Mutating a nanobody against a CHRD domain-containing protein

The target was a CHRD domain-containing protein from an Acidobacteriota bacterium.

Target sequence: MKFPSTMLGFVAAIALSSAAAQAQEPLGPKNNYITVTASPGLVNFALKPSGISPGSAPVSITTTWQIENGAPQVTLYAYFSNPAAALSSVSGGQIPSSKVSGQVGAGPFSPFTGVGPFSAGSSLAIFKQKVKGDKKVTRTDTLDLQIDTAGLNLSPGTYTGVLRIQAQAL

The binder was a 117-residue nanobody, numbered here sequentially rather than by an antibody scheme.

Starting sequence: QVQLVESGGGLVQPGGSLRLSCAASRSVSSMISVGWYRQAPGKERESVASHILGRSPEYADSVKGRFTISRDNAKNTVYLQMNSLKPEDTAVYYCTTFDMDEERPSWGQGTQVTVSS

Here is the predicted structure of the unmutated complex.
Amino acid sequence: MKFPSTMLGFVAAIALSSAAAQAQEPLGPKNNYITVTASPGLVNFALKPSGISPGSAPVSITTTWQIENGAPQVTLYAYFSNPAAALSSVSGGQIPSSKVSGQVGAGPFSPFTGVGPFSAGSSLAIFKQKVKGDKKVTRTDTLDLQIDTAGLNLSPGTYTGVLRIQAQAL
Amino acid sequence: QVQLVESGGGLVQPGGSLRLSCAASRSVSSMISVGWYRQAPGKERESVASHILGRSPEYADSVKGRFTISRDNAKNTVYLQMNSLKPEDTAVYYCTTFDMDEERPSWGQGTQVTVSS
């Protein structure tokens, strides 16, 4: 499918979807839990035809847990389900996860090419934290996103994808 | 899986107006991306209008100032208001969205718009 020469916007949106998972075994008796939320629920991009475009806002990710027995650490990942098409357009254009990068806190921007938690080659680790004691823990992490369209030869239009935020107590 | 059903097409004279409707099976207030595409006979499908939540609507240059995309949360419907229609606007018009569950674009069946004397 091919767009005509008249210009429509060149934009993208990434929706945030969060979930938490525990180890395959129960975490123990009462009050063992892990939750994660992300805000905003959507990050917009004004895409360059070629080059790096930053997201409209940083994502604030809040992870809360209370784990009495079992899991030695809590890990947080952000990932795309399909590394070949982290974002896609109705006209068939695709942006691979390797062209999306995330900056955790004050760290470097790194592409979404990591293998955890699901071995897809489309993730970025946000944190890994040893479980200490049995008290409730809450932490907030910041994720800034950017998209590099260099070399992709994309048609203008609207590109949309889902970034999944996965917390695990393993 | 989101379902989209277009309506409101028909025959109209040049200079006339039509409003296309797209009924959605999901809340339009939570649909991240909605849009309208069109395909004229013998031509490739082209984007006409799009709206991503949190941004201003975007339009093809050929329809800018004449067409307006909007959402009606109460009726769970996406609209394309088409004013000052021209013969070159004749096409099948498709409503589109990004299906969050399937993680891919979804299309309606299309509605015919014919602008002719």
């Amino acid at each position: 499918m091919k767009f005509p020469s008249t210009m429509l916007g060149f934009v993208a949106a990434i929706a945030l979807s969060s979930a938490a998972a525990q180890a395959q075994e129960p975490l123990g008796p009462k009050n063992n839990y892990i939750t994660v939320t992300a805000s905003p629920g959507l990050v917009n991009f004004a895409l360059k035809p070629s080059g790096i475009s930053p997201g409209s806002a940083p994502v604030s990710i809040t992870t809360t847990w209370q784990i009495e027995n079992g899991a030695p650490q809590v890990t947080l990942y952000a990932y795309f389900s399909n590394p070949a098409a982290a974002l896609s357009s109705v006209s068939g254009g695709q942006i691979p996860s390797s062209k999306v990068s995330g900056q955790v806190g004050a760290g470097p921007f790194s592409p979404f090419t990591g293998v955890g938690p699901f071995s897809a080659g489309s993730s970025l680790a946000i944190f890994k934290q040893k479980v200490k004691g049995d008290k409730k823990v809450t932490r907030t992490d910041t994720l800034d996103l950017q998209i590099d369209t260099a070399g992709l030869n994309l048609s203008p239009g609207t590109y949309t994808g889902v970034l999944r935020i996965q917390a695990q107590a393993l | 899986q989101v379902q989209l059903v277009e309506s409101g097409g028909g025959l109209v004279q040049p200079g006339g107006s039509l409003r296309l409707s797209c009924a959605a099976s999901r809340s339009v207030s939570s649909m991240i991306s909605v849009g309208w595409y069109r395909q004229a006979p013998g031509k490739e499908r082209e984007s006409v209008a799009s709206h991503i939540l949190g941004r201003s609507p975007e339009y093809a240059d050929s329809v800018k100032g004449r067409f307006t995309i909007s959402r009606d949360n109460a009726k769970n419907t996406v609209y394309l208001q088409m004013n000052s229609l021209k013969p070159e606007d004749t096409a099948v018009y498709y409503c589109t969205t990004f299906d969050m569950d399937e993680e891919r674009p979804s299309w309606g069946q299309g509605t015919q718009v014919t602008v002719s004397s």

The site lay mostly on the target's strands, where nonpolar residues such as Ala13, Ala15, Leu42 and Val162 mixed with Thr158, Thr160 and Arg164. Target loops added Leu8, Ser81 and Val90. All structures and effects on binding were computational predictions, and none was measured.

1. The first candidate had aspartate in place of Glu103 in CDR3. The glutamate hydrogen-bonded to the target's Ser81, lay against its Val162 and formed a salt bridge with its Arg164. The predicted effect on affinity was strongly detrimental, so the starting design remained the current lead. The variant could not be placed reliably, perhaps because the shorter side chain reached those partners less easily.

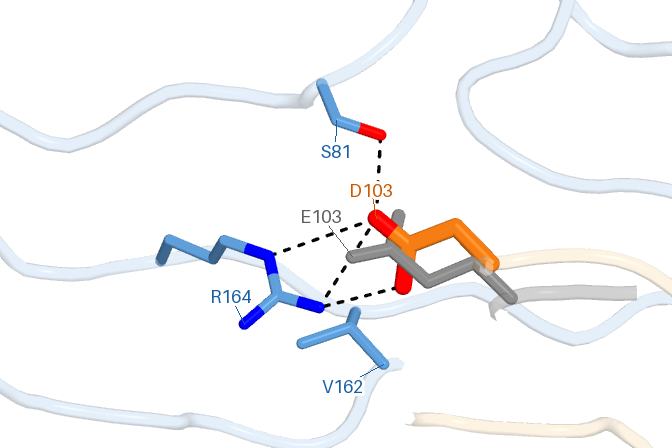
Aspartate (orange) in place of Glu103 (gray), with target Ser81, Val162 and Arg164 in blue. The close-ups each come from a single predicted structure, whose polar contacts are dashed; the description keeps to bonds found in a majority of the models.

2. Next came valine in place of Ser50, a CDR2 residue hydrogen-bonded to target Thr158. This variant was predicted to bind better and became the current lead. Valine rested against target Leu8, suggesting that a nonpolar contact was worth more here than the hydrogen bond.

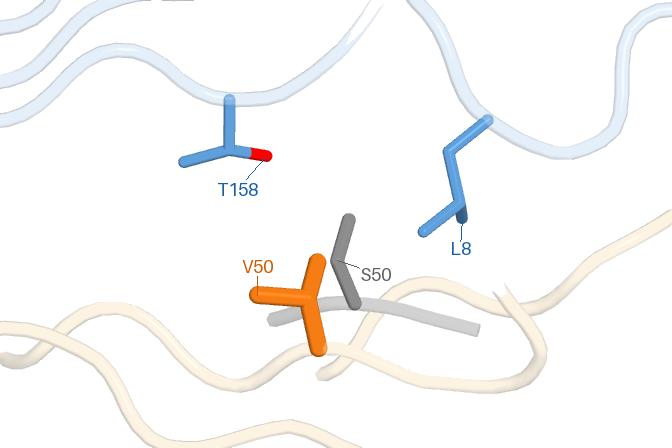
Valine in place of Ser50, with target Leu8 and Thr158.

3. This candidate combined methionine in place of Leu53 and serine in place of Arg55, both in CDR2, with glutamate in place of Asp101 in CDR3. Leu53 grazed target Leu42, Arg55 lay against target Asn44, and Asp101 brushed target Arg164. It likely ranked above the current lead as a binder, and all three mutations were kept. Met53 met Leu42 more fully, Ser55 only skimmed Asn44, and Glu101 had no lasting contact. Better packing may have helped, but no mutation was isolated.

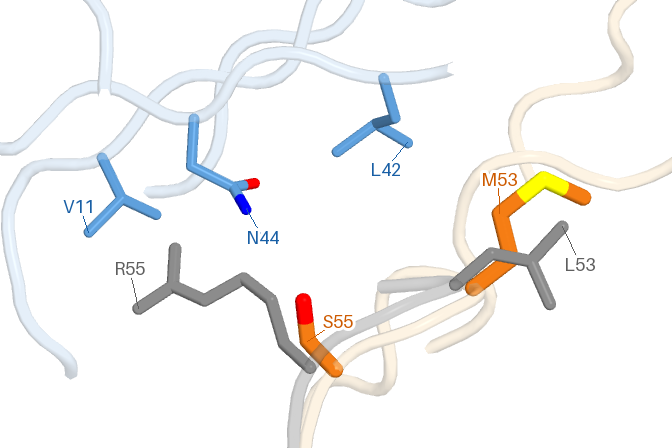
Serine in place of Arg55 and methionine in place of Leu53, with target Val11, Leu42 and Asn44.

4. Serine in place of Val50 came with leucine in place of Ile52 and serine in place of Glu102. Val50 contacted target Leu8, Ile52 in CDR2 contacted target Thr158, and Glu102 had no consistent partner. The candidate was expected to come out far behind the current lead and was dropped. Ser50 only grazed Leu8 and Thr158, although Leu52 met target Ala13 and Thr158, and binder Tyr37 gained a hydrogen bond to target Ser91. Losing the valine probably contributed.

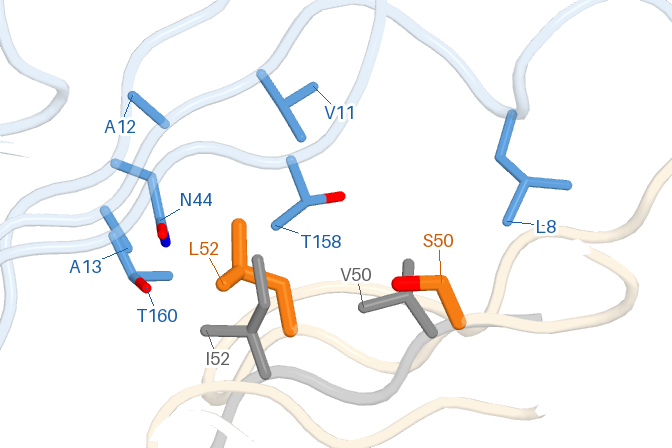
Leucine in place of Ile52 and serine in place of Val50, with target residues including Leu8, Ala13 and Thr158.

5. In CDR1, asparagine went in place of Ser33, which lightly touched target Thr160. The nanobody became a much weaker predicted binder, and serine stayed. Asn33 hydrogen-bonded to Thr160, and other contacts appeared, but binder Trp107 lost its hydrogen bond to the backbone of target Val90. The larger side chain may have shifted the whole interface unfavorably.

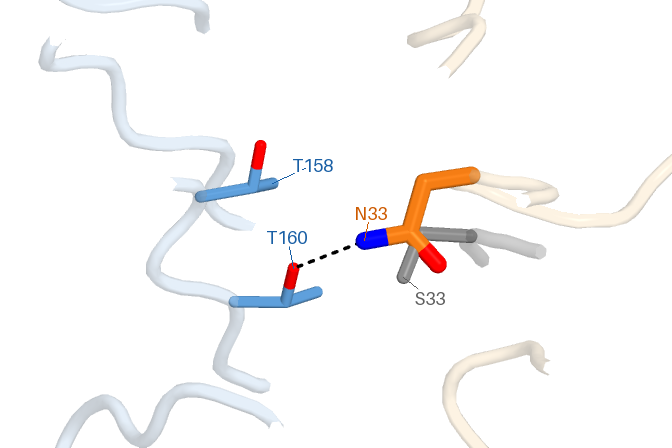
Asparagine in place of Ser33, with target Thr158 and Thr160.

6. Leucine in place of Met53 accompanied serine in place of Glu102 and aspartate in place of Glu103. Met53 lay against target Leu42, Glu102 had no regular contact, and Glu103 engaged target Ser81, Val162 and Arg164. The computed effect on affinity was detrimental, and none was kept. Asp103 retained those partners and Ser102 found none, while Leu53 only brushed Leu42. Either looser packing or the shorter acid could have been responsible.

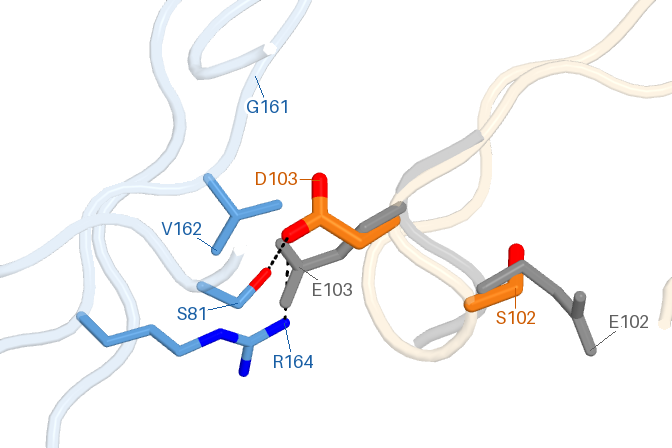
Aspartate in place of Glu103 and serine in place of Glu102, with target Ser81, Val162 and Arg164.

7. Lysine went in place of Pro105, a CDR3 residue seated against target Ser89 and Val90. The variant was predicted to bind far worse and was set aside. No dependable binding position emerged. Proline may have both shaped the loop and supplied a compact nonpolar surface, roles ill suited to a flexible, charged residue.

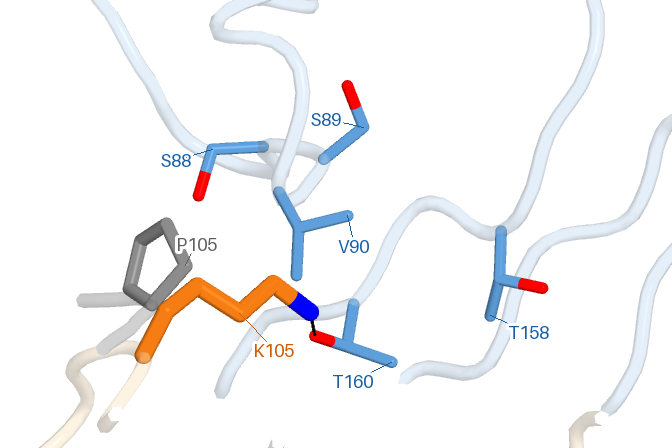
Lysine in place of Pro105, with target Ser88, Ser89 and Val90.

8. Aspartate in place of Glu103 was tried alone again, now in the newer lead, where glutamate still engaged target Ser81, Val162 and Arg164. The candidate likely ranked below the current lead as a binder, so glutamate stayed. Aspartate made the same interactions, so the contacts did not explain the loss, though its shorter reach may have strained their geometry.

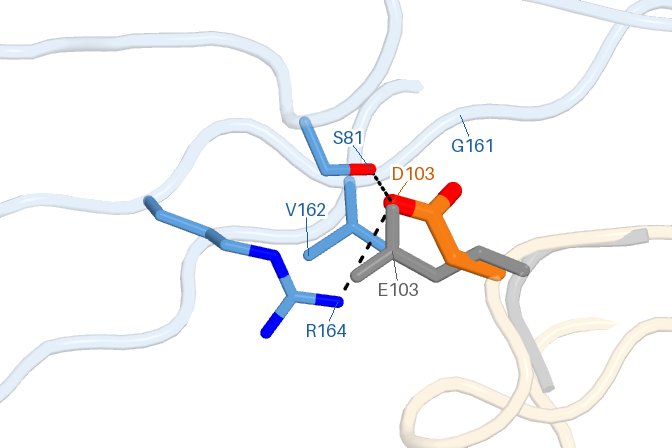
Aspartate in place of Glu103, with target Ser81, Gly161, Val162 and Arg164.

9. Alanine went in place of Ile52, which rested on target Thr158. If tested, this candidate would be expected to fall far behind the current lead, and it was dropped. Its position on the target was uncertain. A lone methyl group probably left too much of the isoleucine's space unfilled.

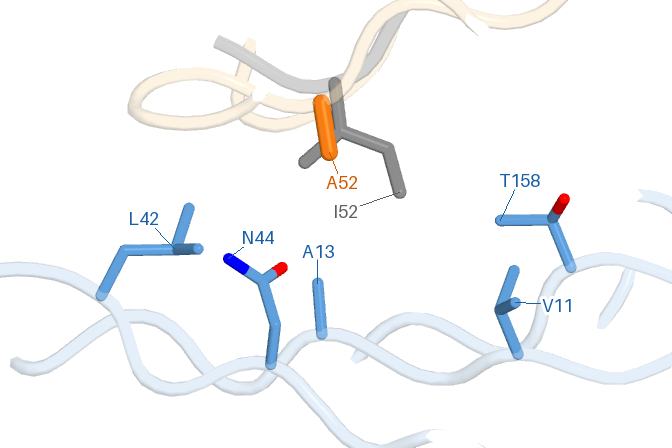
Alanine in place of Ile52, with target Ala13, Leu42 and Thr158.

10. Tryptophan went in place of Met100, a CDR3 residue lying against target Val162. The nanobody became a far weaker binder in the prediction, and methionine was retained. No convincing complex formed, possibly because the rigid indole could not fit where a slender, flexible chain had.

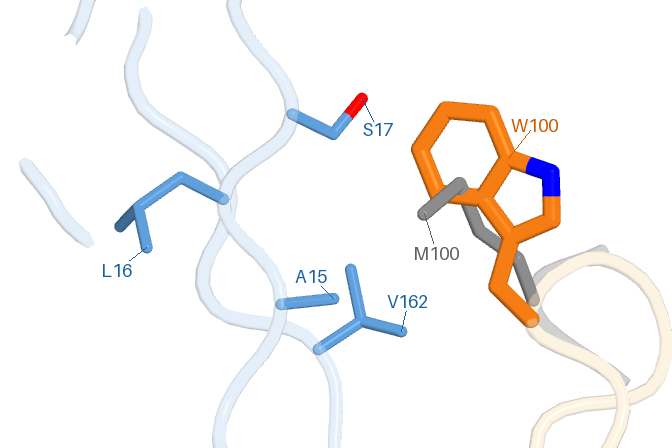
Tryptophan in place of Met100, with target Ala15, Leu16, Ser17 and Val162.

11. Methionine in place of Glu103 again changed the residue facing target Ser81, Val162 and Arg164. The modelled effect on affinity was strongly detrimental, and the current lead stood. The variant had no well-defined placement. Methionine has similar length but cannot form the salt bridge, suggesting that the carboxylate mattered as well as reach.

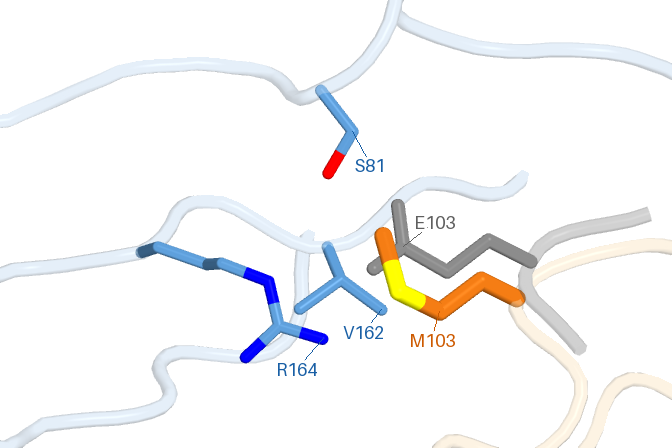
Methionine in place of Glu103, with target Ser81, Val162 and Arg164.

12. Threonine went in place of Ser33, which still only skimmed target Thr160. This variant was predicted to bind better and became the current lead. Thr33 hydrogen-bonded to Thr160, but so had asparagine, so the bond alone was not the explanation. Threonine's short, branched shape probably allowed it without disturbing the surrounding fit.

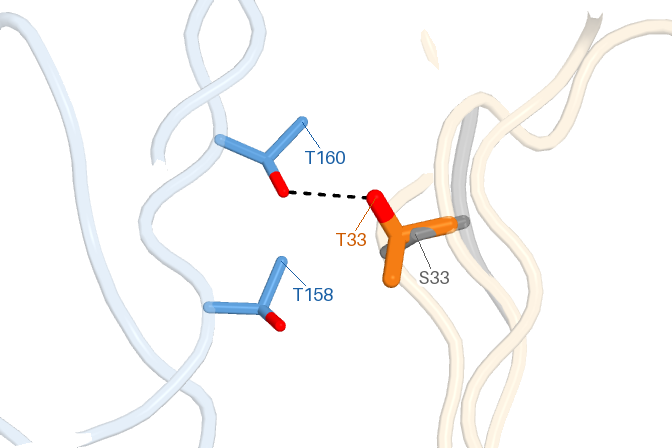
Threonine in place of Ser33, with target Thr158 and Thr160.

13. This candidate carried valine in place of Glu58, leucine in place of Tyr59 and tyrosine in place of Met100. The two original CDR2 residues grazed target Leu8, while Met100 now lay against target Ser17. It likely ranked far below the current lead as a binder and was discarded. It could not be positioned with confidence. An aromatic residue at position 100 was again a suspect, but the mutations could not be separated.

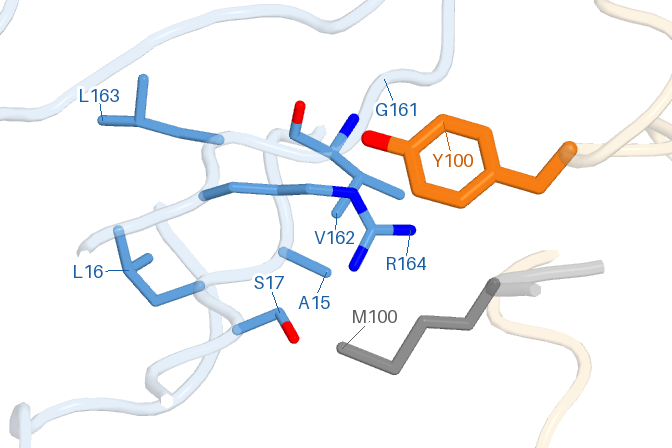
Tyrosine in place of Met100, overlaid on the earlier design's pose, with target Ala15, Ser17 and Val162.

14. Threonine went in place of Ile52, which by now nestled among target Ala13, Leu42 and Thr158. The candidate was expected to trail the current lead by a wide margin, so isoleucine stayed. No reliable binding arrangement was found. Threonine kept the branching, but was probably too small and polar for this patch.

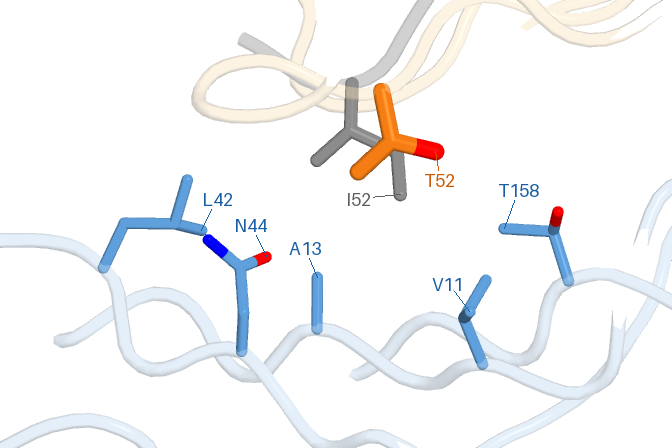
Threonine in place of Ile52, with target Ala13, Leu42 and Thr158.

15. Glutamine in place of Thr33 came with serine in place of Val50 and tyrosine in place of Met53. Thr33 hydrogen-bonded to target Thr160, Val50 now only brushed target Leu8 and Thr158, and Met53 grazed target Leu42. The nanobody became a much weaker predicted binder, and none was kept. Gln33 lay against Thr158 without the Thr160 bond, while the other two positions kept their light contacts. Both the longer side chain at position 33 and the loss of valine may have contributed.

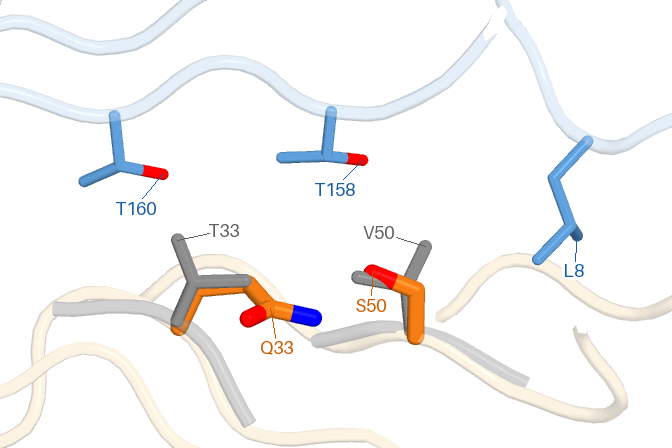
Glutamine in place of Thr33 and serine in place of Val50, with target Leu8, Thr158 and Thr160.

16. Phenylalanine in place of Tyr59 joined tryptophan in place of Phe98 and aspartate in place of Glu103. Tyr59 skimmed target Leu8, Phe98 in CDR3 covered target Thr160 and Gly161, and Glu103 held its usual partners. The predicted effect on affinity was strongly detrimental, and the candidate was dropped. Its placement was unresolved. Aspartate had already been unfavorable alone, so crowding by tryptophan remained only a possibility.

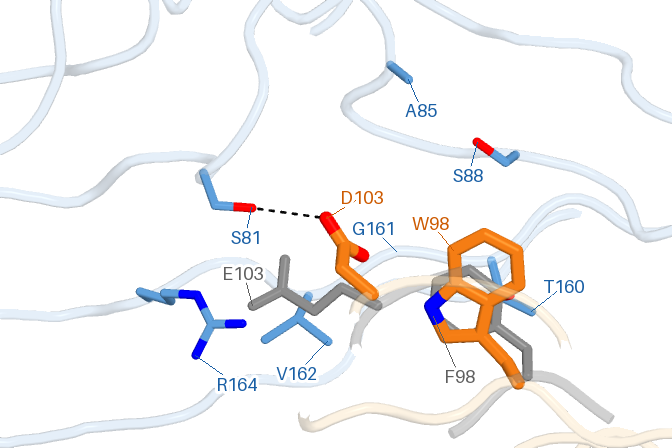
Tryptophan in place of Phe98 and aspartate in place of Glu103, with target Ser81, Thr160, Gly161 and Arg164.

17. Threonine went in place of Glu103, the partner of target Ser81, Val162 and Arg164. The variant was predicted to bind far worse and was not kept. It gave no trustworthy complex, presumably because threonine offered neither glutamate's charge nor its reach.

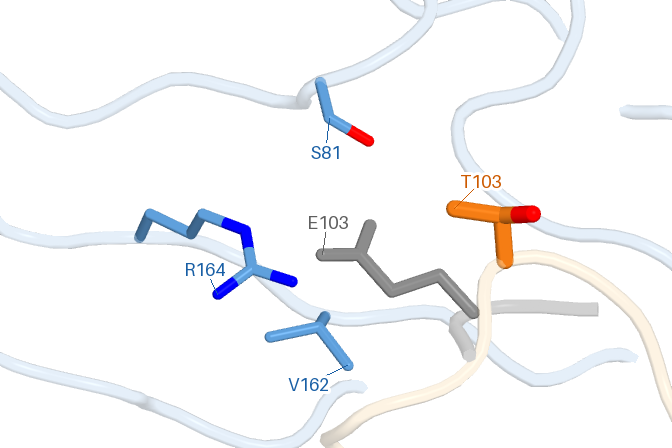
Threonine in place of Glu103, with target Ser81, Val162 and Arg164.

The best design was candidate 12, which differed from the start by Thr33, Val50, Met53, Ser55 and Glu101. It was predicted to bind far better than the starting nanobody, with a confidently modelled interface.

Final sequence: QVQLVESGGGLVQPGGSLRLSCAASRSVSSMITVGWYRQAPGKERESVAVHIMGSSPEYADSVKGRFTISRDNAKNTVYLQMNSLKPEDTAVYYCTTFDMEEERPSWGQGTQVTVSS

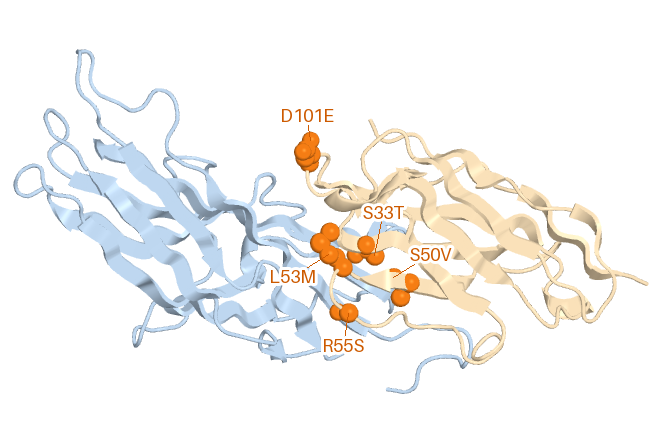
The final complex, with the target pale blue, the binder pale orange and the mutated side chains as orange spheres.

The predictions favored a binder with a long acidic side chain, Glu103, facing target Ser81 and Arg164, and a substantial aliphatic one, Ile52, among target Ala13, Leu42 and Thr158. They also favored a compact hydroxyl-bearing Thr33 at target Thr160, a nonpolar Val50 near target Leu8, a flexible Met100, and a rigid Pro105 against target Val90. Binder Ile32 and Phe98 lay against target Thr160, and binder Tyr37, Thr96 and Trp107 gathered around Val90, though none was mutated alone. Binder Met53, Ser55 and Glu101 were supported only as a group. The changes to avoid in the binder, by these predictions, were shortening or neutralizing position 103, shrinking 52, and placing an amide at 33, a large aromatic at 100 or lysine at 105.